# Mutating a minibinder against archaeal DinB

The surface covered by this binder was a stretch of helices, partly hydrophobic and partly polar, flanked by two loops. One loop presented a tyrosine, and the other a lysine followed by glycines and a proline. The target was the damage-inducible protein DinB from Candidatus Bathyarchaeota archaeon, and the binder was a helical miniprotein of 63 residues.

Target sequence: MLESECDLVDIKDLFGYNWYSRRRFLESMAEIPWETVTEKCGASFDSIRNIYLHSLQVEHVVIRWLGGKSAEGIYGSPFDKYTSVNTIKEYSDTVEKETNQYLDTLTKEKLDSLFEFKGGPWDKKRYRIEDVLILLVEEEIHHRGELLCIYWQHDIEPPFTSYLNYKDQV

Starting binder: MTEEQYLYAVKNAASPQDAAIMRRMWERSQATDDPAEKDQLFFFIFLVYAAPGSIPARELRRR

Predicted starting complex, target first:
């Protein structure tokens, strides 16, 4: 039975791209001075480290909520406790694992179901779970743009994280 | 999250408008019995509206 084999957007694929890009930036951060990774740059979350960790924490929290779990202990965790790229990598691996476990539970019916925000700019509004997942993809790409700007401001060539490079991998 | 952590975070808000938003969310978080509502309010206060790195590790350990 050939039905719905042509999907225009694949949520799991978009998250795979995000993790590919995160790994490329982890490799890059390991090759530049730690002082540069932690330097306050006037960006949304000050430094390369903080922007990277913010994106991870947002995904971690939201994925927990979508899975019906508490995110206690994630929000409010201080960024300065991450004192090396390896400590960032360990957290990134944890988030990727939890996100993959959640994504493996998805069905088309679940993607169409509604999630209610109970605070922030979307307080008391309901959105399809698919749209909330797309928000997480948007957040990563948005902040990756900030990382690119910081890299160029330091005369450091950023990793090349094109979606097509991700699709070329085995 | 504690009131001490909140007061530290809101002191470092990016603007008076953000501080006011954080205060309203904090008041809601203390008035609700819904754990999911409290959890989301803390996320927006401490991860979205708070300045990056505004709660240093030593503050958490000294609780």
């Amino acid at each position: 039975m050939l039905e719905s084999e042509c999907d225009l957007v694949d949520i799991k694929d978009l998250f795979g791209y995000n993790w590919y890009s995160r790994r490329r930036f982890l490799e890059s951060m390991a090759e530049i001075p730690w002082e540069t990774v932690t330097e306050k740059c006037g960006a949304s979350f000050d430094s390369i480290r903080n922007i990277y960790l913010h994106s991870l924490q947002v995904e971690h929290v939201v994925i927990r909520w979508l899975g019906g779990k508490s995110a206690e202990g994630i929000y409010g965790s201080p960024f300065d406790k991450y004192t090396s790229v390896n400590t960032i990598k360990e957290y990134s691996d944890t988030v990727e694992k939890e996100t993959n476990q959640y994504l493996d539970t998805l069905t088309k019916e679940k993607l169409d179901s509604l999630f209610e925000f109970k605070g922030g700019p979307w307080d008391k509004k309901r959105y399809r779970i698919e749209d909330v997942l797309i928000l997480l993809v948007e957040e990563e790409i948005h902040h990756r743009g900030e990382l690119l700007c910081i890299y160029w401001q330091h005369d450091i060539e950023p990793p090349f994280t094109s979606y097509l490079n991700y699709k070329d991998q085995v | 999250m504690t009131e001490e952590q909140y007061l530290y975070a809101v002191k470092n808000a990016a603007s008076p408008q953000d501080a006011a938003i954080m205060r309203r969310m904090w008041e809601r978080s203390q008035a609700t019995d819904d754990p999911a509502e409290k959890d989301q309010l803390f996320f927006f206060i401490f991860l979205v509206y708070a300045a990056p790195g505004s709660i240093p590790a030593r503050e958490l350990r000294r609780r």

All structures and binding outcomes here were computed, and none was measured in the laboratory. Each trial introduced mutations into the incumbent, the best design so far, and was compared with it.

## Trial 1: Leu41→Phe and Phe42→Tyr

In the binder's third helix, Leu41 grazed target Lys118 and Gly119, while Phe42 rested on target Tyr75. With both mutated, predicted binding was weaker, and the starting design remained the incumbent. Phe41 lay against Gly119 and Tyr42 still met Tyr75, but the binder moved, and its Arg28 lost a hydrogen bond to the Lys118 backbone and approached the like charge of target Lys124. The added bulk may have disturbed the fit.

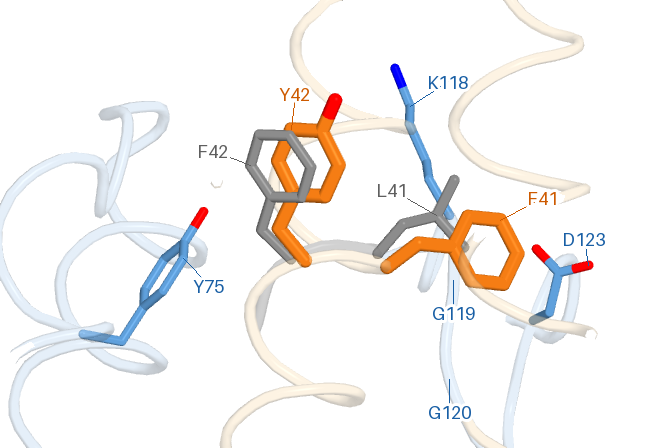
Leu41→Phe and Phe42→Tyr near target Tyr75, Lys118 and Gly119, with old side chains in gray, new ones in orange and target residues in blue. In every panel, a dashed line is a polar contact in that particular model; only those that persist from model to model count as bonds in the text.

## Trial 2: Asp39→Met

Binder Asp39, also in the third helix, hydrogen-bonded to target Trp65, Tyr75 and the backbone of Ala71. The methionine variant underperformed badly in silico and was discarded. The model could not place it on the target with confidence. A thioether is a poor hydrogen-bond acceptor, so it probably could not stand in for the carboxylate.

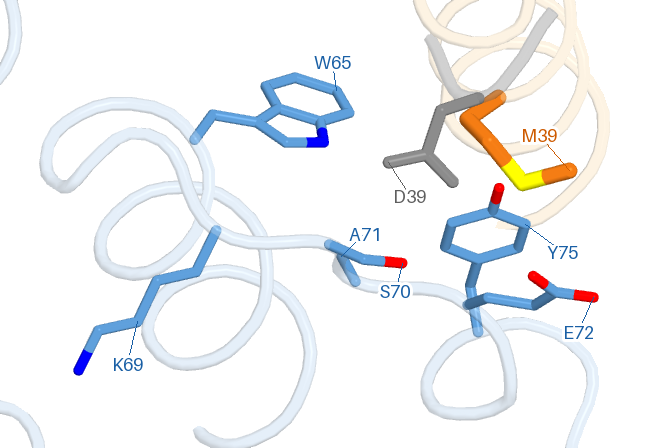
Asp39→Met beside target Trp65, Ser70, Ala71 and Tyr75.

## Trial 3: Asp34→Trp and Phe44→Met

Asp34, in a binder loop, formed a salt bridge with target Lys118, and third-helix Phe44 lay along the target from Phe117 to Trp122. The predicted effect of the pair was strongly negative, so neither was kept. No reliable complex emerged. Losing the charge or losing the flat ring could each have been responsible.

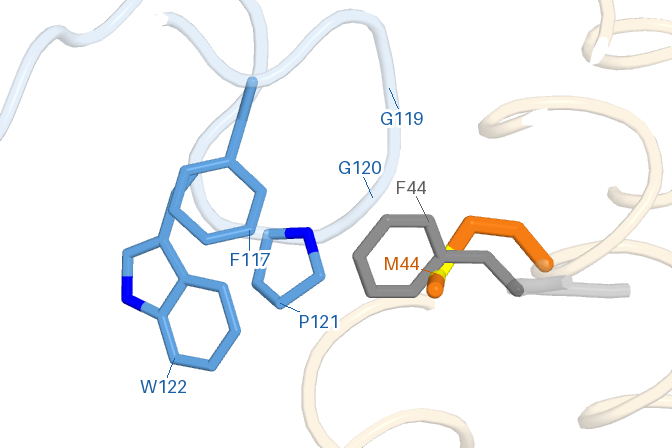
Phe44→Met beside target Phe117, Gly119, Gly120, Pro121 and Trp122.

## Trial 4: Asp39→Leu

Leucine resembles aspartate in shape but is nonpolar. It replaced the binder's Asp39, the hydrogen-bonding partner of target Trp65, Ala71 and Tyr75. This variant was predicted to bind far more weakly and was dropped. Its placement was again uncertain, suggesting that the site needed polar atoms as well as a suitable shape.

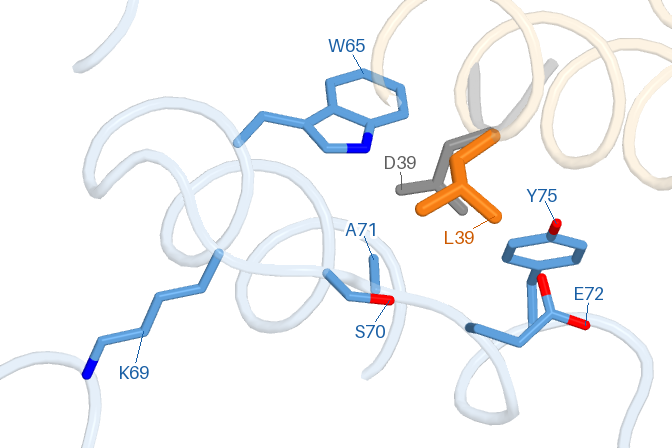
Asp39→Leu among target Trp65, Ser70, Ala71 and Tyr75.

## Trial 5: Ala36→Ile and Phe43→Met

On the third helix, Ala36 just reached target Lys118, while Phe43 covered target Val58, Val61 and Trp65. The double mutant was inferior by the score, leaving the incumbent in place. In a repositioned binder, Ile36 met target Lys69, and Met43 touched Val58, Trp65 and Tyr75 but not Val61. A flexible chain may have filled this hydrophobic patch less well than a ring, although Ile36 could also have contributed.

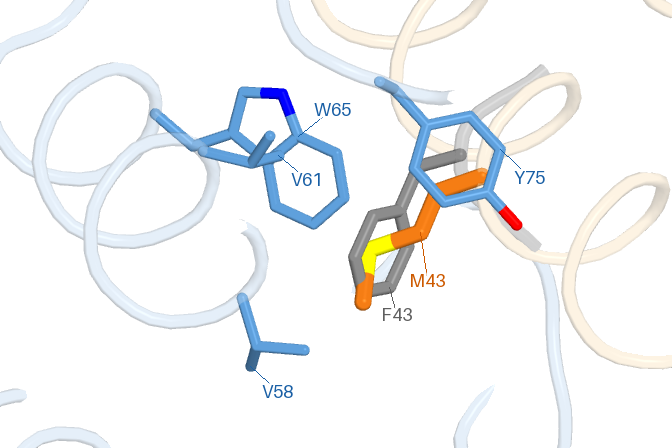
Phe43→Met against target Val58, Val61, Trp65 and Tyr75.

## Trial 6: Gln40→Val

Gln40, in the third helix, lay against target Trp65, Phe117 and Lys118 and hydrogen-bonded to the backbone of Glu116 and Lys118. Predicted binding was much weaker with valine, which was rejected. The model found no dependable binding arrangement. Valine probably lacked the reach and the amide needed to engage that backbone, and it also suits helices less well.

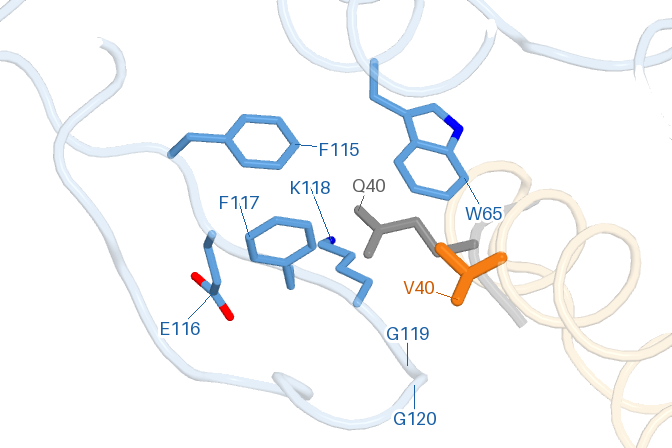
Gln40→Val near target Trp65, Glu116, Phe117 and Lys118.

## Trial 7: Glu37→Arg and Ile55→Trp

Third-helix Glu37 leaned on target Lys118, and fourth-helix Ile55 brushed target Pro78. The variant performed about as well in silico as the incumbent, which was retained. The binder shifted, and Trp55 met target Trp122. Arg37 gained a salt bridge to target Asp123 and a hydrogen bond to the Lys118 backbone, but binder Arg28 lost those same interactions. One arginine had apparently just replaced another.

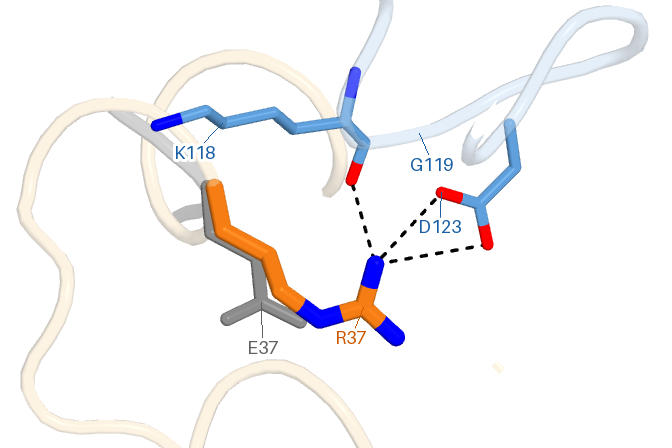
Glu37→Arg near target Lys118, Gly119 and Asp123.

## Trial 8: Ala9→Tyr

Ala9, in the binder's first helix, had no lasting contact with the target. The tyrosine variant was predicted to bind more tightly and became the incumbent. Tyr9 hydrogen-bonded to the backbone of target Tyr75, and the binder resettled with its Phe46 against target Gln57 and Tyr75, giving up some contacts elsewhere. The longer side chain probably helped by bridging a gap that alanine could not span.

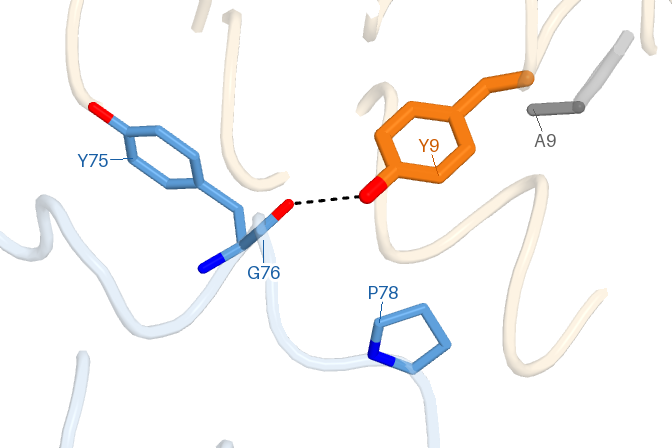
Ala9→Tyr beside target Tyr75, Gly76 and Pro78.

## Trial 9: Arg24→Glu and Ala50→Glu

Arg24, in the second helix, made no persistent target contact, while Ala50, at the end of the third, touched target Phe79. Together the mutations had a positive predicted effect and were carried forward. Glu24 stayed clear of the target, and Glu50 still touched Phe79. Binder Phe43 gained contact with target Tyr75, while Tyr9 and Asp39 lost their hydrogen bonds to it. These contacts did not clearly explain the improvement.

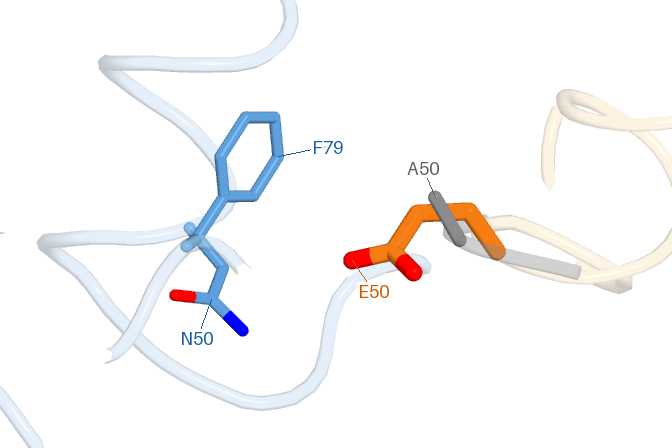
Ala50→Glu near target Asn50 and Phe79.

## Trial 10: Ala36→Glu

In the incumbent, binder Ala36 sat against target Lys118. Glutamate left predicted binding essentially unchanged and was not adopted. It did form a salt bridge with Lys118, but exposed ion pairs often gain little over their interactions with water.

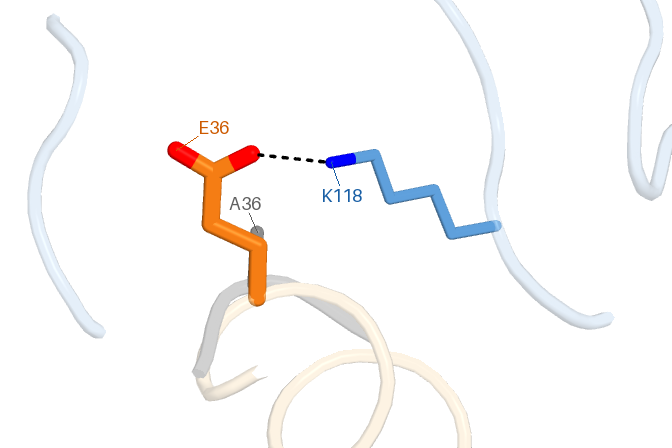
Ala36→Glu next to target Lys118.

## Trial 11: Lys11→Glu

Lys11, in the first helix, had no regular partner on the target. The predicted effect of reversing its charge was negligible, and the incumbent stood. Glu11 made no lasting contact either, which probably explained the indifference.

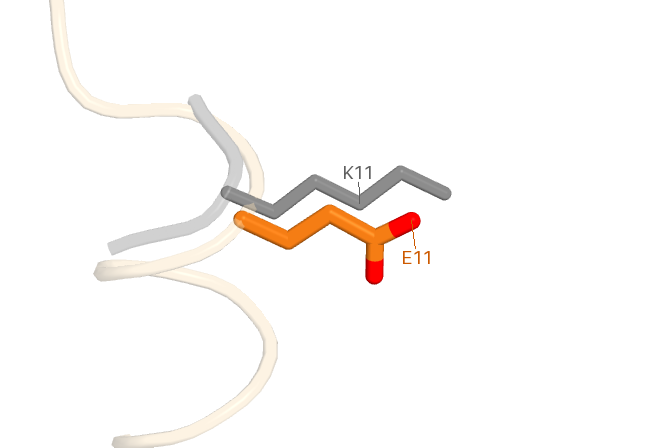
Lys11→Glu, with no target residue close enough to be drawn.

## Trial 12: Phe42→His and Phe46→Tyr

Binder Phe42 now only skimmed target Tyr75, while Phe46, a helical turn away, lay on Tyr75 and Gly76. The double mutant outperformed the incumbent in silico and replaced it. His42 remained peripheral, whereas Tyr46 kept the ring's contacts and added packing and a hydrogen bond with target Gln57. That bond was a plausible source of the gain, though neither mutation was tried alone.

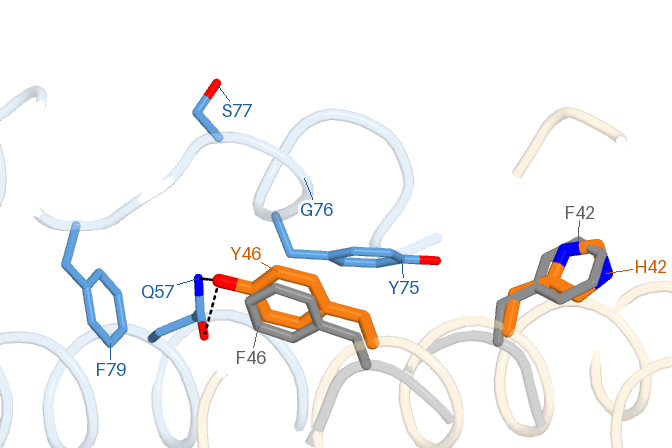
Phe42→His and Phe46→Tyr near target Gln57, Tyr75 and Gly76.

## Trial 13: Phe43→His

The ring of binder Phe43 touched target Gln57, Val61, Trp65 and Tyr75. With histidine there, the design was far inferior by the score and was set aside. His43 retained the hydrophobic neighbors, but both it and binder Tyr46 lost Gln57. A smaller, more polar ring seemed a poor match for this patch.

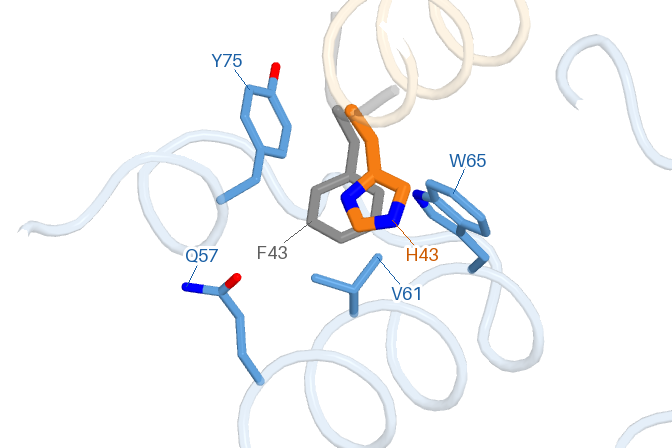
Phe43→His among target Gln57, Val61, Trp65 and Tyr75.

## Trial 14: Glu37→Lys and Gln40→Ser

Binder Glu37 rested on target Lys118, while Gln40 hydrogen-bonded to that residue's backbone and touched target Trp65 and Phe117. Predicted binding became much weaker, and both mutations were abandoned. Lys37 stayed beside the like-charged Lys118. Ser40 lost Phe117 and bonded to the backbone of target Gly119 instead. The result with valine suggested that shortening residue 40 was costly, but Lys37 may have shared the responsibility.

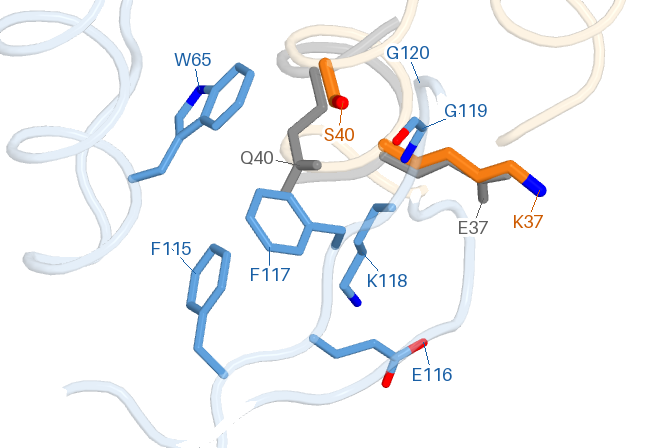
Glu37→Lys and Gln40→Ser near target Trp65, Phe117, Lys118 and Gly119.

## Trial 15: Phe43→Lys and Arg58→Met

Binder Phe43 occupied the patch around target Val61 and Trp65, while fourth-helix Arg58 had no steady partner on the target. The variant underperformed by a wide margin in silico and was not kept. Met58 made no lasting contact. Lys43 hydrogen-bonded to target Gln57, but binder Tyr46 lost its own bond there. A charge among hydrophobic residues was the likelier cause, consistent with the setbacks in both earlier replacements of Phe43.

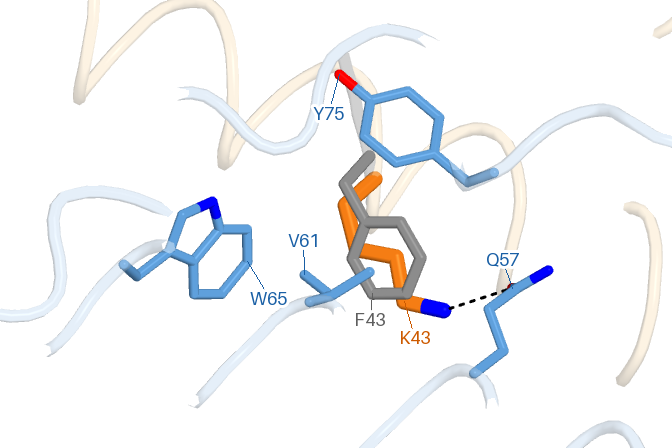
Phe43→Lys among target Gln57, Val61, Trp65 and Tyr75.

## Trial 16: Glu37→Gly

This mutation removed the binder side chain at position 37, which had leaned on target Lys118. The design was predicted to bind more weakly, so the incumbent was kept. Gly37 scarcely reached Lys118, and binder Glu59 lost touch with target Pro121. Reduced packing and glycine's tendency to loosen helices were both possible causes.

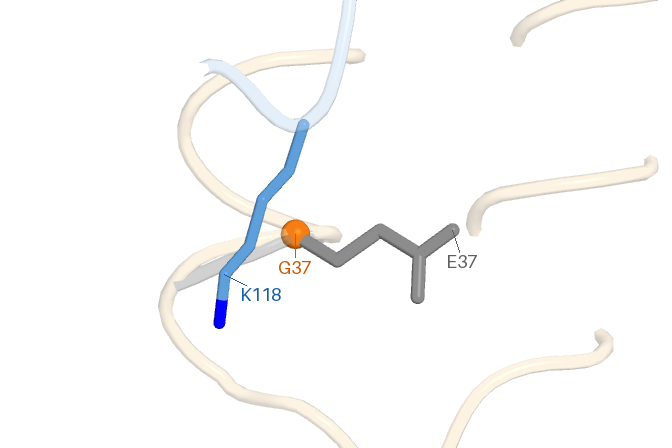
Glu37→Gly beside target Lys118.

## What the target wants from a binder

The best design came from trial 12 and carried Ala9→Tyr, Arg24→Glu, Phe42→His, Phe46→Tyr and Ala50→Glu. Its predicted binding was much stronger than that of the starting design, and its interface was modelled with confidence.

Final binder: MTEEQYLYYVKNAASPQDAAIMREMWERSQATDDPAEKDQLHFFIYLVYEAPGSIPARELRRR

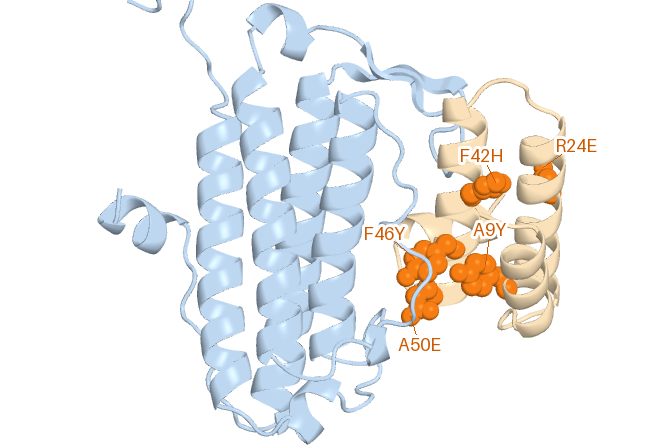
The final complex, with the target in pale blue, the binder in pale orange and side chains that differ from the start as orange spheres.

The predictions favored an interface centered on the binder's third helix. Position 39 called for a small hydrogen-bond acceptor, aspartate, facing target Trp65, Ser70 and Ala71. Position 40 suited glutamine, long and polar enough to reach the Lys118 backbone, and position 43 a nonpolar aromatic ring against Val61, Trp65 and Tyr75.

Around this core, the favored design used Tyr9 to reach the backbone of target Gly76 and Tyr46 to bond with target Gln57. Binder Arg28, Asp34, Glu37 and Phe44 held the target loop from Lys118 to Asp123, although only Glu37 among them was mutated alone.

The predictions argued against hydrophobic residues at binder position 39, short ones at 40, polar or charged ones at 43, and glycine at 37. They gave no clear reward for an extra salt bridge to Lys118, or for a new interaction that merely displaced an existing one.